Designing a nanobody against ribosomal protein eL30

A binder at this site on the eukaryotic large ribosomal subunit protein eL30 faced a mixed surface, with greasy methionine and aromatic side chains lying close to lysines and glutamates. The chemical problem was to cover the nonpolar parts without leaving nearby charges stripped of water and unpaired. All structures and binding outcomes described here were computed, and none was measured.

Target sequence: KVAKKSLESINSRLQLVMKSGKYVLGYKQTLKMIRQGKAKLVILANNCPALRKSEIEYYAMLAKTGVHHYSGNNIELGTACGKYYRVCTLAIIDPGKYYPGESLYSLMWDA

Starting nanobody: QVQLVESGGGLVQAGGSLRLSCAASGRTDSIFIVGWFRQAQGKEREFVATIVWKDNYPYYTNSVKGRFTISRDDATNTVYLQMNSLKPEDTAIYYCAAKLAYSSYGSKGSGGVSYWGQGTQVTVSS

The two are predicted to dock like this:
């Protein structure tokens, strides 16, 4: 049985990264960061097209980069990132300093 | 398949130190992240510390910051939790857990299942 690590939503954690961290949004930039070994975590919306999802997962496997499957669609993920457009994929490069009480990596332990 | 074996637990007086070990075996070349969790009697399992295999991004729960240090030894595939200034409230069964990166197109290695050890008891007496 896995203990709960945080009561904060992933959306709150994402907003902290957007405020103080480094990241890229979108398929092309996400893939680039994975292949360069700069991505610490990749997040995929639940409606990411299957081909893109498979390709991202493949390169993340090669780079040993974690992948978080966001429970919401690309509209919800875009809103969580503070954007007025849909976000299907993103990579976090540096989670920043305002990630209170919980690291980026705690997201990897959530189901 | 990955197997994790914790060791190093025991009885220690408050203020003392222990070092826990988590030895990984099996398909360890795909490990992405390792974490320590603990479960005190009558409580839910809680996160303690984590470390990413390819980076040194350690993270600690607030109650252990400054007292616990997570580290790893690539040569032996072992992750350590150095616990200093132990308090009675640190008493718990400590579990090691790991997640793998995706290992194939099936996406089963990193997306769903954590591997867990059986735990090691730490008891801190006052």
């Amino acid at each position: 049985k896995v203990a709960k690590k945080s009561l904060e939503s992933i959306n709150s954690r994402l907003q902290l990264v957007m405020k103080s961290g480094k990241y890229v949004l979108g398929y092309k930039q996400t893939l680039k960061m994975i292949r360069q070994g700069k991505a610490k975590l990749v997040i995929l919306a639940n409606n990411c097209p299957a081909l893109r999802k498979s390709e991202i997962e493949y390169y993340a496997m090669l780079a040993k980069t974690g992948v978080h499957h966001y429970s919401g669609n690309n509209i919800e993920l875009g809103t969580a990132c503070g954007k007025y457009y849909r976000v299907c994929t993103l990579a976090i490069i540096d989670p920043g300093k305002y990630y209170p009480g919980e690291s980026l990596y705690s997201l990897m332990w959530d189901a | 398949q990955v197997q994790l074996v914790e060791s190093g637990g025991g009885l220690v007086q408050a203020g003392g130190s222990l070092r826990l070990s988590c030895a990984a075996s099996g398909r360890t070349d795909s490990i992405f992240i390792v974490g320590w969790f603990r479960q005190a009697q009558g409580k839910e399992r809680e996160f303690v510390a984590t470390i990413v295999w390819k980076d040194n991004y350690p993270y600690y729960t607030n109650s252990v910051k400054g007292r616990f240090t997570i580290s790893r030894d690539d040569a032996t595939n072992t992750v350590y939790l150095q616990m200093n200034s132990l308090k009675p409230e640190d008493t718990a069964i400590y579990y090691c857990a790991a997640k793998l990166a995706y290992s194939s197109y099936g996406s089963k290695g990193s997306g769903g299942v954590s591997y867990w050890g059986q735990g090691t008891q730490v008891t801190v007496s006052s």

Numbering runs sequentially along each chain and follows no antibody scheme. Every edit was made to the binder, and each candidate was compared with the reference, the best design up to that point.

The D55→E/S103→T mutant was predicted to bind about as well as the starting design. In CDR2, the longer glutamate preserved the salt bridge to target K40, while CDR3 position 103 had no lasting contact with either side chain. The pose shifted, adding some packing but costing binder K54 its hydrogen bond to target T65. The reference stayed unchanged.

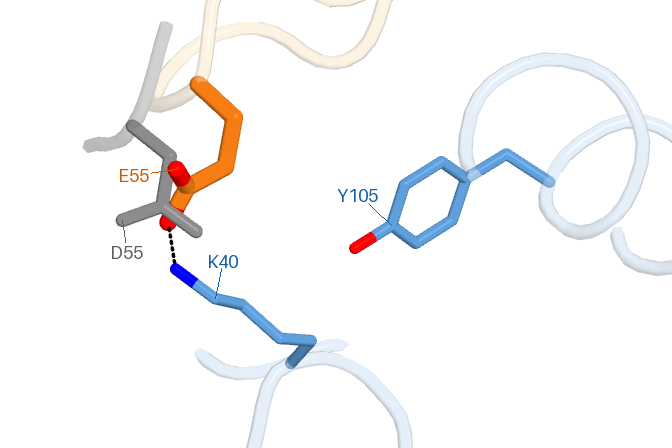
D55→E near target K40 and Y105, with the old side chain in gray, the new one in orange and target residues in blue. Only one of the repeated predictions is pictured each time, with dashes for its possible hydrogen bonds; a bond that most other predictions lack is treated as absent in the text.

K99→R/G111→K, both in CDR3, improved predicted binding and became the reference. Binder K99 had hydrogen-bonded to the backbone of target M108. Arginine, with its additional donors, reached the backbones of both V67 and M108 and packed against target W109 and A111. Binder K111 only grazed W109, so the contacts pointed toward arginine, although neither edit was tested alone.

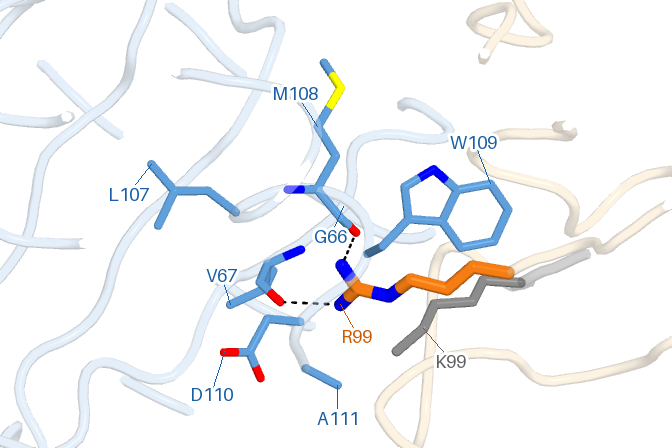
K99→R among target V67, M108, W109 and A111.

D29→K/I33→E, in CDR1, was likely a severe setback, and no reliable complex emerged. Binder D29 had made a backbone hydrogen bond to target K64, and I33 had rested on target M108 and W109. A carboxylate on that nonpolar patch would be costly, and a lysine near K64 could have added repulsion.

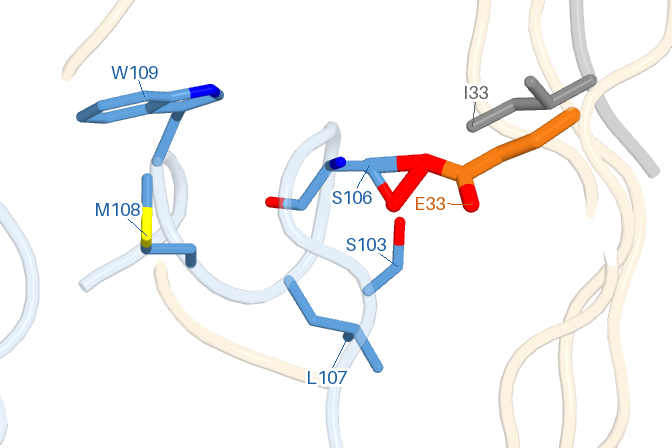
I33→E beside target M108 and W109.

Introduced into the binder, F32→M/V34→F/V52→L sharply compromised predicted affinity, leaving the pose uncertain. In CDR1, F32 had covered target L41, T65, G66 and M108, while V34 only brushed W109. V52 in CDR2 had touched M108. Losing a flat ring or crowding position 34 might have been responsible, but the effects could not be separated.

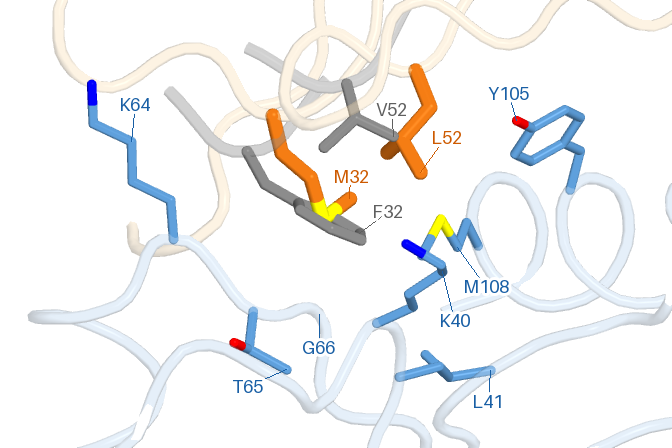
F32→M and V52→L near target K40, L41, T65, G66 and M108.

The D29→Y/G35→P mutant was expected to bind far less avidly than the reference, and could not be placed with confidence. Both positions lay in CDR1, with D29 bonded through its backbone to target K64 and G35 at the edge of target W109. Proline restricts the backbone and removes an amide hydrogen, so it may have distorted the binder.

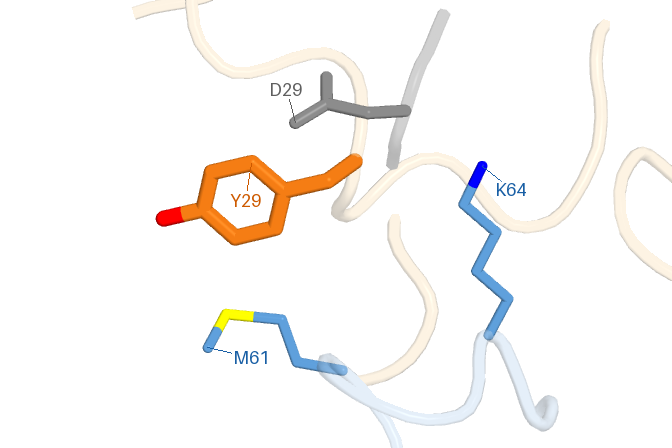
D29→Y near target M61 and K64.

With Y57→V/Y59→L, modelled binding fell steeply and no dependable pose remained. Of these CDR2 tyrosines, Y57 had lain against target K40, and Y59 against target G101, L104 and M108. An aromatic ring can shelter a lysine's hydrocarbon stem, which a short valine would do poorly.

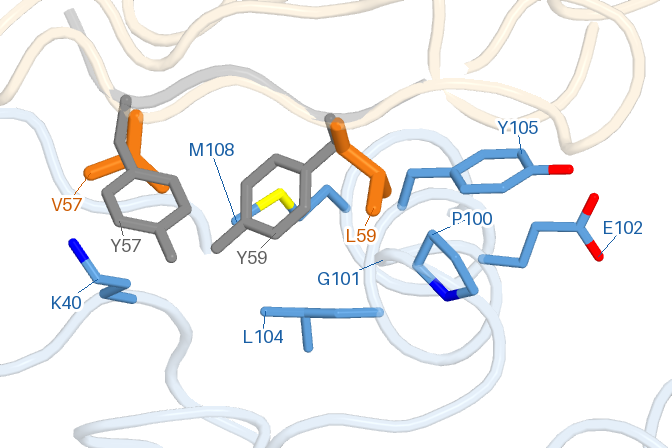
Y59→L and Y57→V, overlaid on the earlier pose, near target K40, G101, L104 and M108.

F32→W/Y59→L/R99→K was likely an improvement, and became the reference. W32 retained the phenylalanine's packing and added a hydrogen bond to the target K40 backbone, something an indole NH can supply and a phenyl ring cannot. L59 kept the tyrosine's partners and also reached target P100. K99 held on to target M108 and W109 but gave up V67 and A111. No single edit could be credited, though leucine's acceptance here suggested that Y57→V had been the earlier liability.

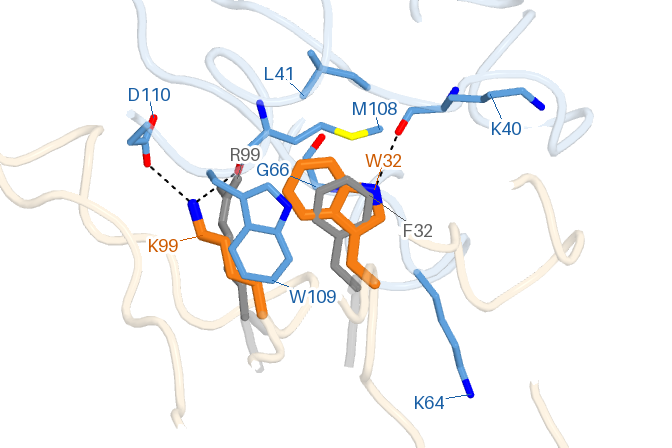
F32→W and R99→K near target K40, L41, M108 and W109.

Introduced together, I33→V/D55→G greatly reduced predicted affinity. Valine still packed against target M108 and W109, but glycine abolished the salt bridge to target K40. Neighboring binder K54 also lost hydrogen bonds to target T65 and the A39 backbone. This pattern implicated the loss of aspartate, which may have both paired a charge and steadied CDR2.

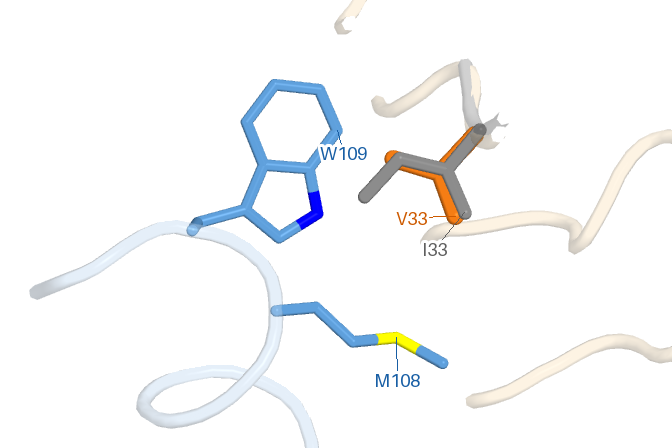
I33→V against target M108 and W109.

The D55→R/Y57→F/G106→A mutant was predicted to bind much more weakly, with no trustworthy pose. Arginine put a positive charge where D55 had paired with target K40, a plausible source of repulsion. Y57, which had packed on target K40 and P95, also lost its hydroxyl. G106 in CDR3 had made no persistent contact.

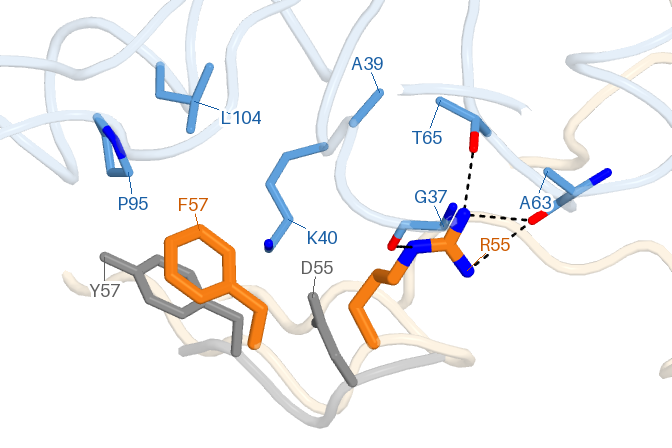
D55→R and Y57→F near target K40 and P95.

V52→F/K99→R strengthened modelled binding, and both edits were carried into the new reference. Valine had by then scarcely reached target M108, whereas phenylalanine packed against both M108 and K40. Arginine repeated the lysine's backbone bond to M108 and its packing on target W109. Better filling at position 52 was therefore the likelier explanation, though it was not isolated.

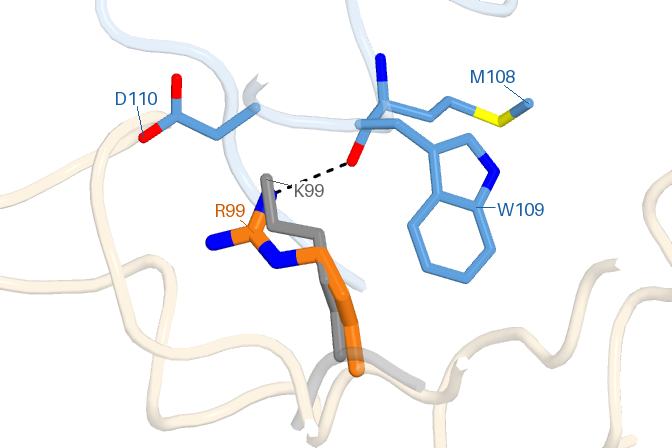
K99→R beside target M108, W109 and D110.

F52→L/Y105→R was likely a setback. Leucine still touched target K40 and M108, though it offered less surface. In CDR3, binder Y105 had packed against target E57, and arginine made no lasting contact despite the attractive charge. Binder K54 also lost a hydrogen bond to the target G37 backbone. Either lost ring could have mattered.

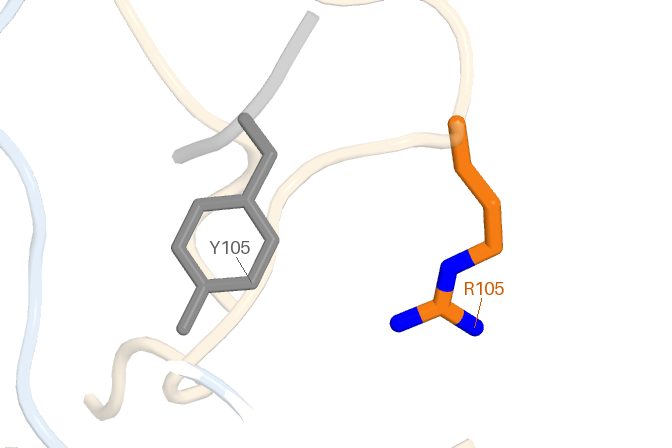
Y105→R, with the old binder overlaid on the new pose and no target residue close enough to draw.

Once F52→E/A101→R was introduced, predicted affinity was badly compromised and the model found no convincing arrangement. Glutamate might have paired with target K40, but it replaced a ring that also covered nonpolar M108. In CDR3, the small A101 had fitted against target K64 and T65, where arginine probably brought excess bulk and like charge.

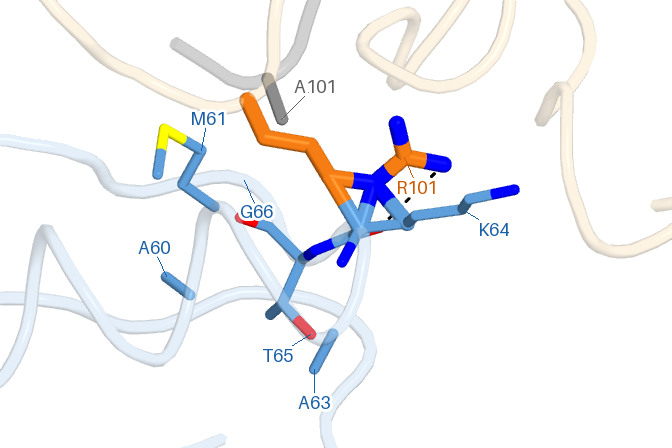
A101→R near target K64 and T65.

The W32→D/A98→S mutant was expected to bind far less well, and its placement was unresolved. Aspartate could neither cover target L41, T65, G66 and M108 as tryptophan had, nor donate its hydrogen bond to the K40 backbone. A98 in CDR3 had only skimmed target W109, making position 32 the stronger suspect.

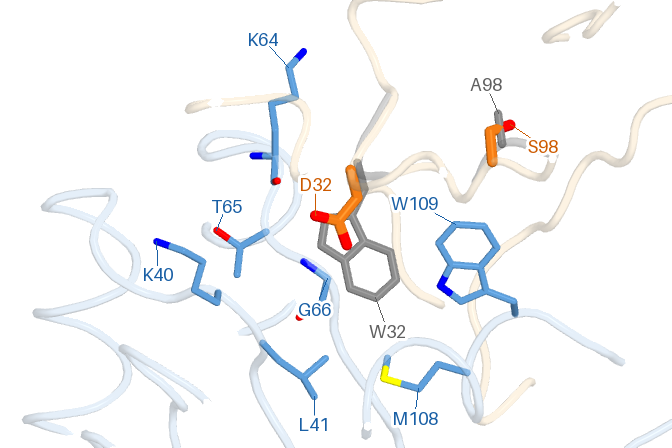
W32→D and A98→S near target K40, L41, M108 and W109.

For I33→S/A101→G, computed binding dropped sharply, without a credible complex. Both edits removed nonpolar surface, from I33 against target M108 and W109 and from A101 against target K64 and T65. Glycine may also have loosened CDR3.

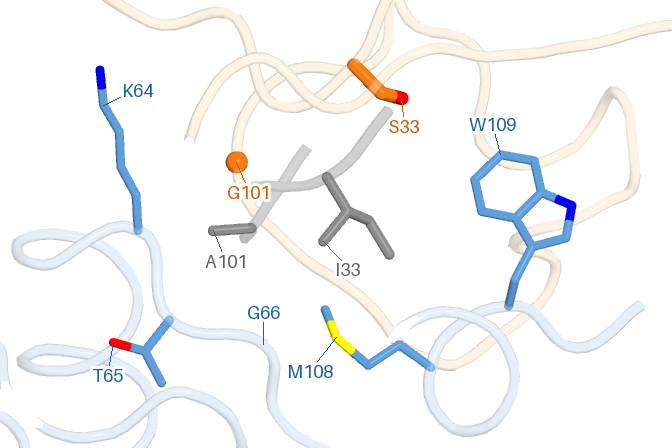
A101→G and I33→S near target K64, T65, M108 and W109.

D29→N/R99→W/S110→Y was likely a major setback, and yielded no secure pose. Asparagine could in principle have kept the backbone bond from position 29 to target K64. Tryptophan, however, was a rigid substitute for the flexible arginine that reached the target M108 backbone. S110 in CDR3 had no regular partner, so the contacts said little about that edit.

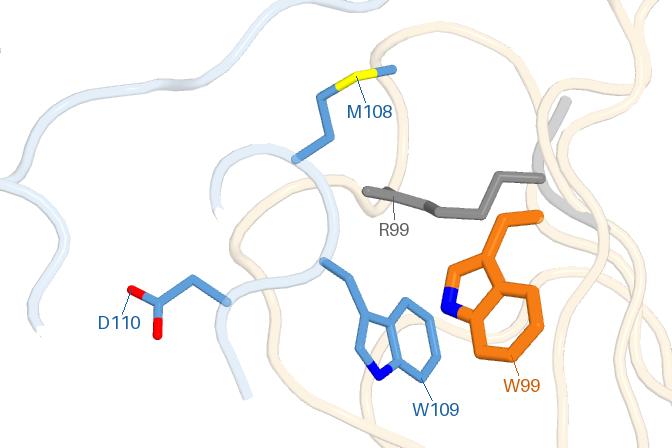
R99→W beside target M108, W109 and D110.

Introduced into the binder, F52→Y/K111→R lowered predicted affinity. Tyrosine kept the packing on target K40 and M108 and added a hydrogen bond to the K40 backbone, while R111 just grazed target D110. Elsewhere, binder K54 lost its bond to the target G37 backbone and binder N62 left target E102. The new bond may not have repaid those losses, and the reference stood.

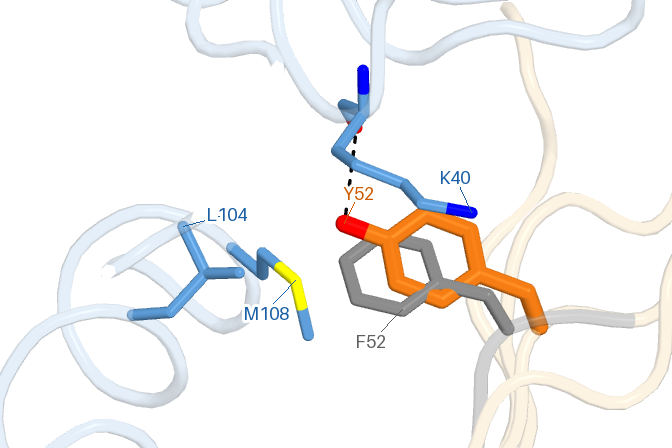
F52→Y near target K40, L104 and M108.

The best design overall was the reference established by V52→F/K99→R. It carried F32→W/V52→F/Y59→L/K99→R/G111→K relative to the start, had a confidently modelled interface and was predicted to bind far better.

Final nanobody: QVQLVESGGGLVQAGGSLRLSCAASGRTDSIWIVGWFRQAQGKEREFVATIFWKDNYPLYTNSVKGRFTISRDDATNTVYLQMNSLKPEDTAIYYCAARLAYSSYGSKGSKGVSYWGQGTQVTVSS

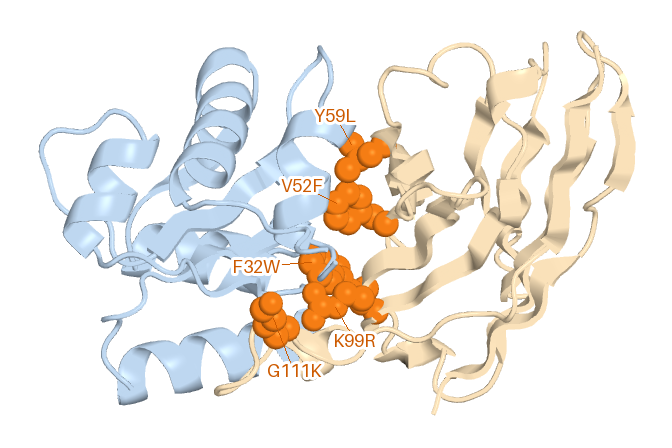
The final complex, with the target in pale blue, the binder in pale orange and side chains that differ from the start as orange spheres.

Taken together, the predictions favored nonpolar cover for target M108 and W109, supplied by binder W32, I33, F52 and L59, with framework F37 also against W109. Around target K40, they favored an acid at binder position 55, tyrosine at 57, phenylalanine at 52 and tryptophan at 32 for its backbone hydrogen bond. Binder position 99 suited a flexible donor to the M108 backbone, either arginine or lysine. The preferred design also kept a small alanine at binder 101 against target K64 and T65, D29 and K54 for hydrogen bonds, and binder Y105 against target E57.

The predictions disfavored candidates with charged or small polar side chains at binder positions 32 and 33, an acid at 52, loss of the acid at 55, proline at 35, or much greater bulk at 101. Because the edits came in groups, each of these preferences remains an inference.